The chemical problem at this site on the pentapeptide repeat-containing protein from Cyanophyceae was how to grip a surface made mostly of loops. Aromatic side chains lay there among glycines, asparagines and an aspartate, so a binder had both greasy rings and polar groups, many of them backbone, to accommodate. Every structure and outcome described here was a model prediction rather than an experimental result.

The target sequence was: MDANELLKRYENGETKFLEANLNGVNLFGADLIDITLNKADLSNAILIFSYLNRGILNKANLVCTKLNGANLNQASLIDANLHDANLHGATLQGADLRGAVMPDGTIND

The starting design, a 75-residue helical minibinder, was: PTPKEEAKEGLKEIRKLGHKAIRTGKLADFSEQGRVRNELSDKVLNHMPITEKEREEVEQMFKDFRKEMRKLYLQ

This is the structural model for those sequences.
Amino acid sequence: MDANELLKRYENGETKFLEANLNGVNLFGADLIDITLNKADLSNAILIFSYLNRGILNKANLVCTKLNGANLNQASLIDANLHDANLHGATLQGADLRGAVMPDGTIND
Amino acid sequence: PTPKEEAKEGLKEIRKLGHKAIRTGKLADFSEQGRVRNELSDKVLNHMPITEKEREEVEQMFKDFRKEMRKLYLQ
Repeated sequence: MDANELLKRYENGETKFLEANLNGVNLFGADLIDITLNKADLSNAILIFSYLNRGILNKANLVCTKLNGANLNQASLIDANLHDANLHGATLQGADLRGAVMPDGTIND
Repeated sequence: PTPKEEAKEGLKEIRKLGHKAIRTGKLADFSEQGRVRNELSDKVLNHMPITEKEREEVEQMFKDFRKEMRKLYLQ
């Protein structure tokens, strides 16, 4: 699925994209508040400046994802893989990172 | 200040930071703008007294702003 398809479906009210293949997609500045992306492949995606507030990304693949300045406040990232992700300027206030692989490769347990 | 006034004033600054980040292309400027942007919405929606009507107005202001900025970033 590409970014335009995702955003069109999201804007039409669809919020659940379980196991979506979004590898390498450009979601720069995208409004994805309250989205569900459990087990989605977002590896190498561009999510710079995106809005993922209250998003549910459990077990998502976020390897090498660019999340610079993204809003991840109150997001669920349980068991997500953030290895090599860029979180500079991202905010994670109230986010749930239990079991996540952090950008440096350590497990948040 | 009212929640709407606080949001309007904060968005002026965030707009300036957004134009700067686009002009410079620096990750640090995107990081700064992102942090300030995220903190404003949290403050107005979660840490100020706000009526349901005011919340709807401010949320629409923020939604319109997000669309404005994304259009700018993709140019």

Its second helix laid F30, Q33 and R37 against the target's aromatic patch (F28, F49 and Y51), while S31, R37 and N38 hydrogen-bonded to loop backbone. From the third helix, R66 paired with target D31, R70 bonded to the backbone of target F28, and Y73 rested on target F28 and F49.

With R66->Y applied to this design, binding to the target was presumably reduced. The arginine, on the third helix, had formed a salt bridge with target D31 and lain against target Y51, whereas the mutant could not be placed on the target with confidence. A neutral, rigid ring cannot supply that charge pairing, which may have been part of the cost.

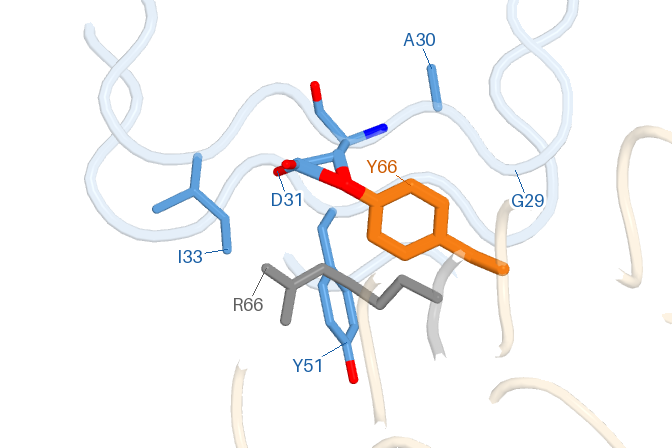
R66->Y near target D31, I33 and Y51, with the old side chain in gray, the new one in orange and target residues in blue. In every panel, a dashed line is a polar contact in that particular model; only those that persist from model to model count as bonds in the text.

Under R66->K, predicted affinity went down. Lysine kept both the salt bridge to target D31 and the packing on Y51, so the contacts alone did not explain the drop. Positive charge was apparently not enough; arginine's flat guanidinium may have been better at engaging a carboxylate beside an aromatic ring.

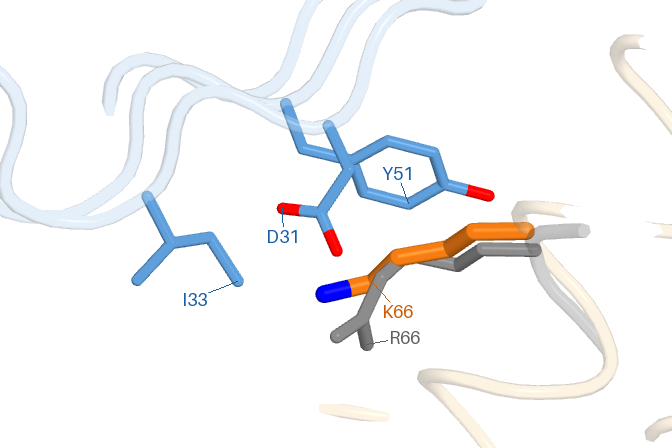
R66->K beside target D31, I33 and Y51.

The Q33->M + Y73->R change was predicted to help binding. On the second helix, methionine lay against target F49 as glutamine had, offering the ring a less polar partner. On the third, R73 stayed on target F28 and bonded to its backbone, but gave up the tyrosine's contact with F49. Binder R70 lost its hold on target F28 and G29, while binder L27 picked up target I48 and R37 bonded to the backbone of target S50. Neither substitution could be credited separately, and both were carried forward in the running best.

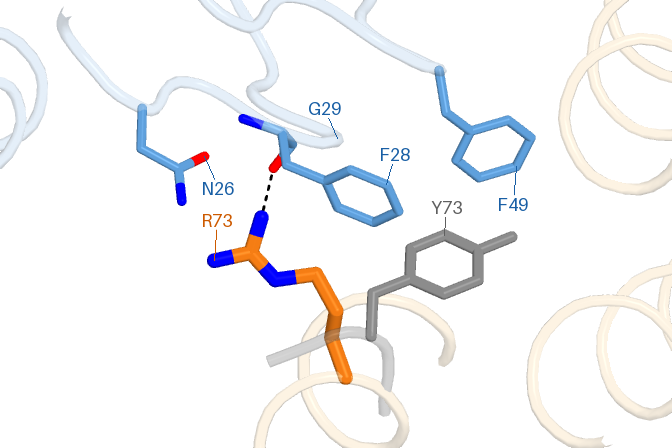
Y73->R with target N26, F28, G29 and F49.

With L27->M applied, binding was expected to weaken. The binder's leucine, on the second helix, had touched target I48 and N68, and methionine reached the same residues. With no partner lost, I could only suppose that leucine's particular shape fitted better than a longer, floppier chain.

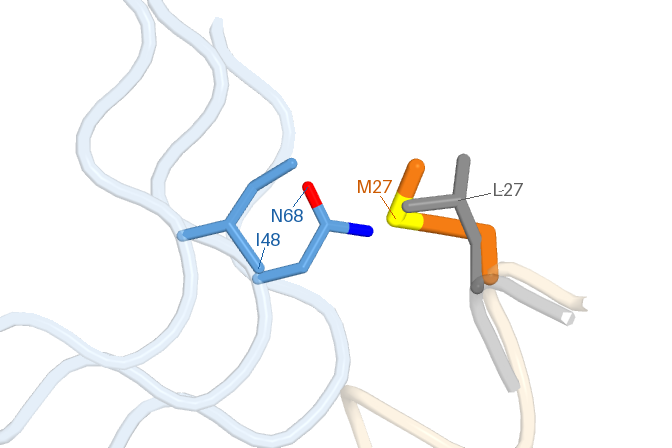
L27->M next to target I48 and N68.

Under A7->V, computed affinity held about steady. Neither side chain at this first-helix position of the binder made lasting contact with the target. Elsewhere, binder R66 gained a contact with target I33 and R37 lost its hydrogen bond to target Y51, to no evident net effect. The alanine was kept.

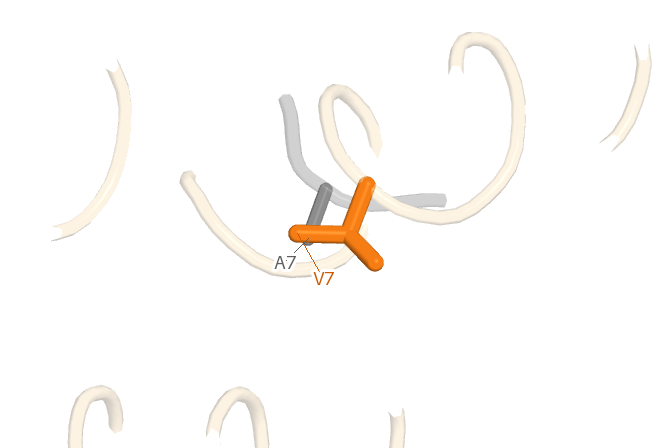
A7->V, with no target residue close enough to be drawn.

The G34->T change hurt predicted binding badly. This second-helix glycine had only grazed target F49, G69 and G89, and the threonine mutant had no credible bound arrangement. Such light contact can mislead: having no side chain probably let the helix sit close to the loops, leaving no room for a branched residue.

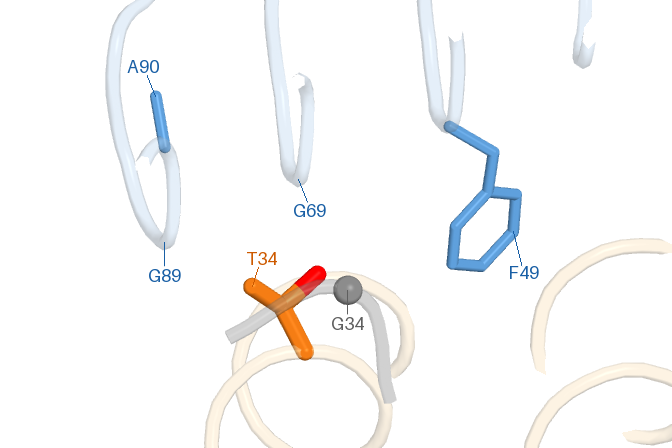
G34->T facing target F49, G69, G89 and A90.

With S31->D applied, binding was presumably much reduced. The binder's serine, one helical turn from G34, had nestled against target H88 and hydrogen-bonded to its backbone. With aspartate, the complex could not be modelled reliably. A carboxylate is larger than a hydroxyl, costly to strip of water and unable to donate a hydrogen bond, and any of these could have mattered.

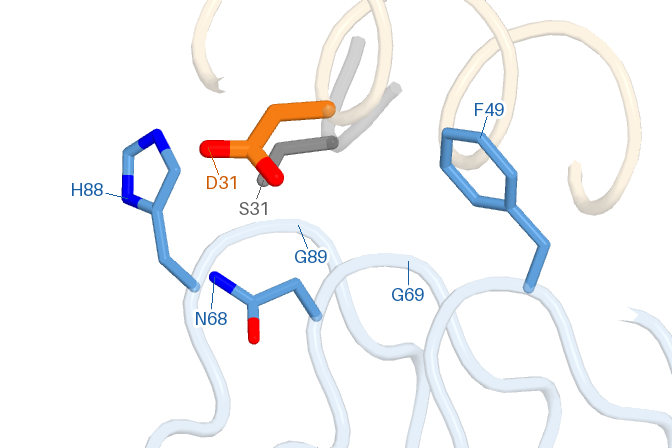
S31->D among target F49, N68, G69, H88 and G89.

Under S31->N, predicted affinity also fell sharply, again leaving no dependable complex. Asparagine is neutral and can donate hydrogen bonds, so charge could not account for both results. The simpler inference was that the spot beside target H88 needed the small size and bonding geometry of serine.

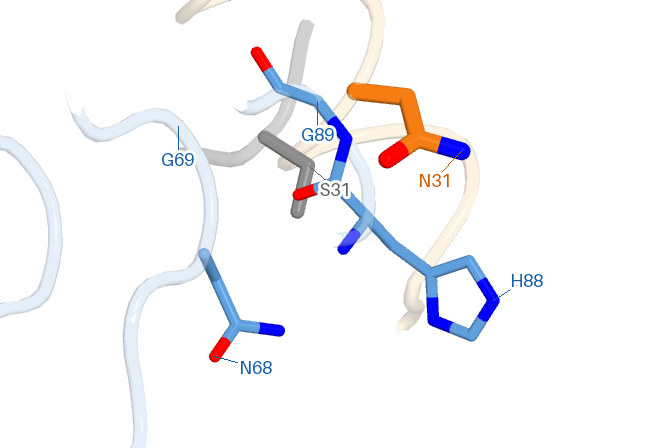
S31->N among target N68, G69, H88 and G89.

The L27->E + N38->H change was predicted to hurt binding severely, and the mutant's placement became uncertain. Binder L27 had rested on target I48 and N68. Further along the same helix, N38 had bonded to the backbone of target G69 and A70 and to T91, and had touched N71. A charge beside isoleucine could have been costly, as could a ring in place of a well-connected amide, but the pair did not let me divide the blame.

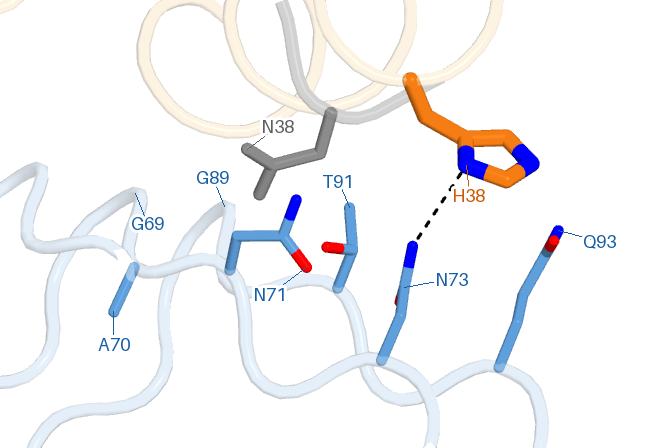
N38->H with target G69, A70, N71, G89, T91 and Q93.

With R37->Q applied, binding was presumably enhanced. This second-helix arginine had hydrogen-bonded to the backbone of target F49, S50 and G69 and to Y51; glutamine kept only the packing on F49 and Y51. Around it, binder S41 bonded to target Y51, K63 reached target D31, and binder L27 moved from target I48 to K66. Binder R35 left target G89, and N38 lost its bond to T91. Arginine's bonds may not have repaid the cost of burying a charge among aromatic rings. Q37 went into the running best.

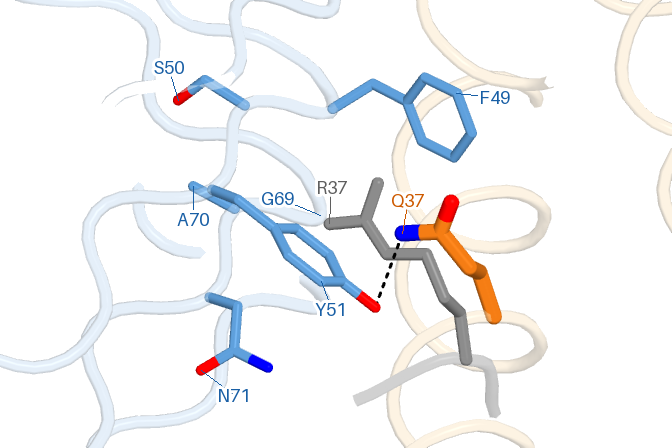
R37->Q beside target F49, S50, Y51, G69 and N71.

Under R73->Y, which restored the original third-helix residue, predicted affinity went up. By then the arginine was only leaning on target F28, and tyrosine did likewise, probably with the advantage of ring meeting ring. Binder R35 regained target G89, while N38 lost touch with target N71. The tyrosine was kept, and the result hinted that M33 had driven the earlier paired gain, although the surroundings had since changed.

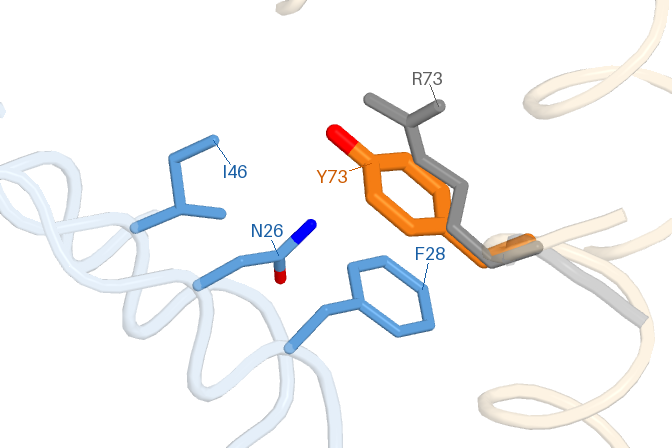
R73->Y near target N26, F28 and I46.

The M33->R + R70->Y change did heavy damage to predicted binding. Binder M33 had covered target F49, and R70, in this design, had lain on target F28 while bonding to the backbone of N26 and F28. No trustworthy complex emerged for the mutant. It put a charge against a phenylalanine and removed a versatile hydrogen-bond donor, and either might have been responsible.

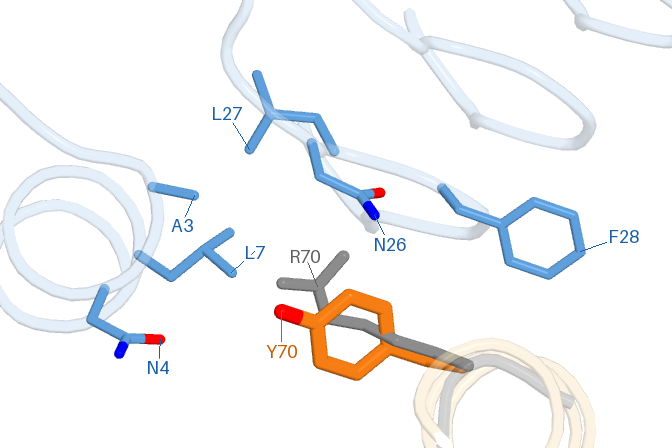
R70->Y, with the mutant laid onto the earlier design's pose, near target A3, L7, N26, L27 and F28.

With A7->V applied to the current running best, binding was presumably maintained. This first-helix position still made no persistent contact with the target, so the extra methyl groups had nothing there to engage. Alanine again stayed.

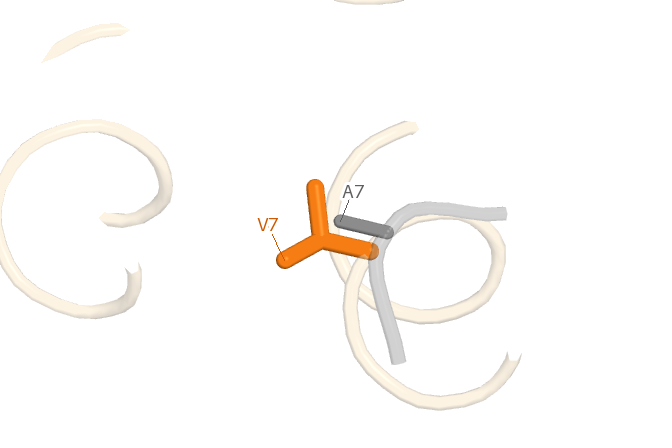
A7->V in this later design, with no target residue near enough to be drawn.

Under L72->E, expected affinity was roughly unchanged. Although next to Y73 on the binder's third helix, neither leucine nor glutamate engaged the target consistently. A salt bridge appeared between binder K67 and target E11, but brought no clear benefit, and the substitution was not retained.

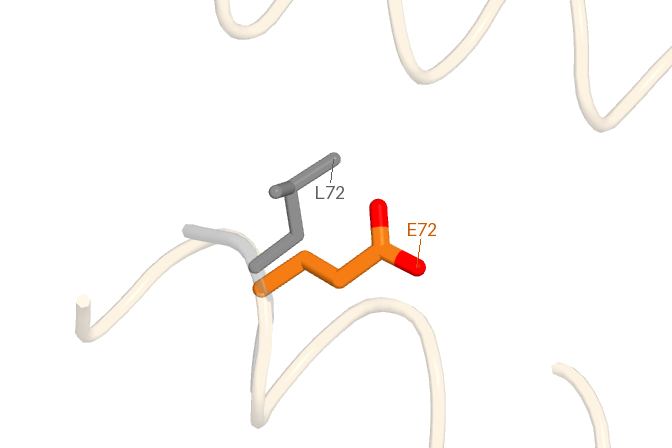
L72->E, with no target residue within drawing range.

The Y73->N change hurt modelled binding. Asparagine still touched target F28, but a short polar amide offers a phenyl ring much less surface than tyrosine does. Taken with the arginine comparison, this suggested that the position favored a broad aromatic face.

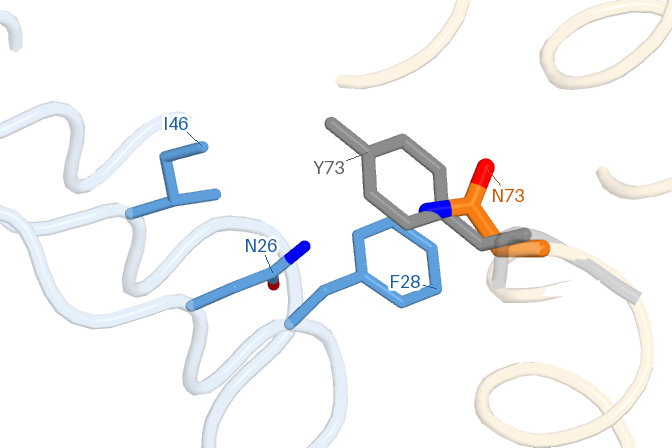
Y73->N near target N26, F28 and I46.

With L27->I applied, binding was presumably reduced. The binder's leucine now rested on target K66, and so did isoleucine, leaving no obvious explanation in the contacts. As with methionine, similar greasiness was not enough. Shape may have mattered, and branching close to the backbone also suits a helix less well.

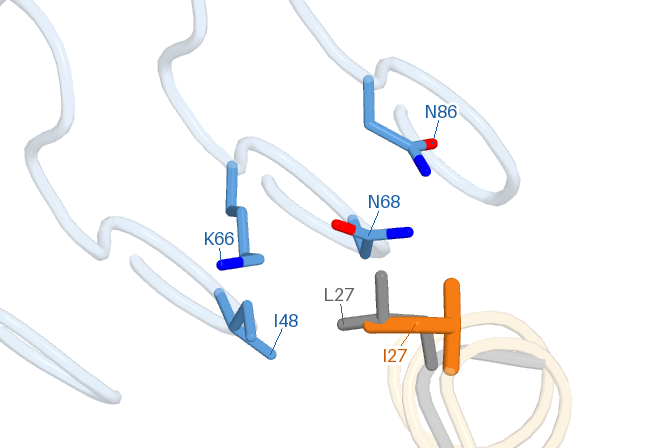
L27->I with target I48, K66, N68 and N86.

Under Q37->F, predicted affinity went up. Glutamine had touched target F49 and Y51, while phenylalanine settled on F49 alone, and binder K63 lost a salt bridge with target D31. Despite those losses, this mutant became the running best. The progression from arginine through glutamine to phenylalanine suggested that this part of the second helix gained more from nonpolar contact with F49 than from hydrogen bonds.

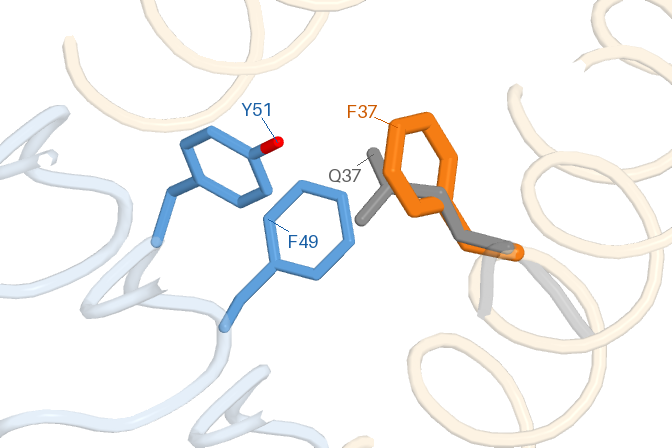
Q37->F beside target F49 and Y51.

That mutant was the best design overall, with a confidently modelled interface and far better predicted binding than the start, from which it differed only by Q33->M + R37->F. Its sequence was: PTPKEEAKEGLKEIRKLGHKAIRTGKLADFSEMGRVFNELSDKVLNHMPITEKEREEVEQMFKDFRKEMRKLYLQ

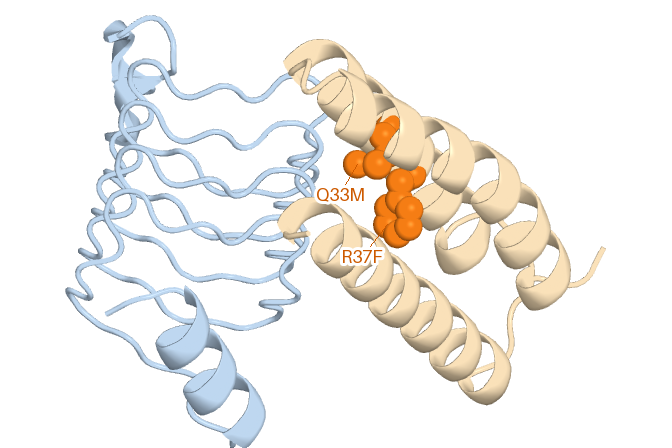
The whole final complex, with the target in pale blue, the binder in pale orange and the side chains that differ from the start as orange spheres.

What the predictions favored on this target was nonpolar cover for its aromatic rings, bordered by closely fitted polar contacts. Target F49 was the hub, meeting binder M33, F37, F65, R66 and M69. An aromatic residue did best at position 37, and methionine suited 33, though it was never tested alone. Target F28 was met by binder F30, R70 and Y73, with tyrosine preferred at 73 over arginine or asparagine. Binder position 66 favored arginine for target D31 and Y51, and position 27 favored leucine over methionine or isoleucine.

Against the target's loops around G69, H88 and G89, the predictions called for small residues on the binder: serine at 31 and glycine at 34. Binder N38 and R70 supplied hydrogen bonds to target backbone and looked worth keeping, although each was replaced only as part of a pair. The things to avoid were extra bulk at 31 or 34, a buried charge at 37, and the assumption that a similar side chain would serve at 27 or 66. Binder positions 7 and 72, which stayed clear of the target, offered no predicted gain from the substitutions tried.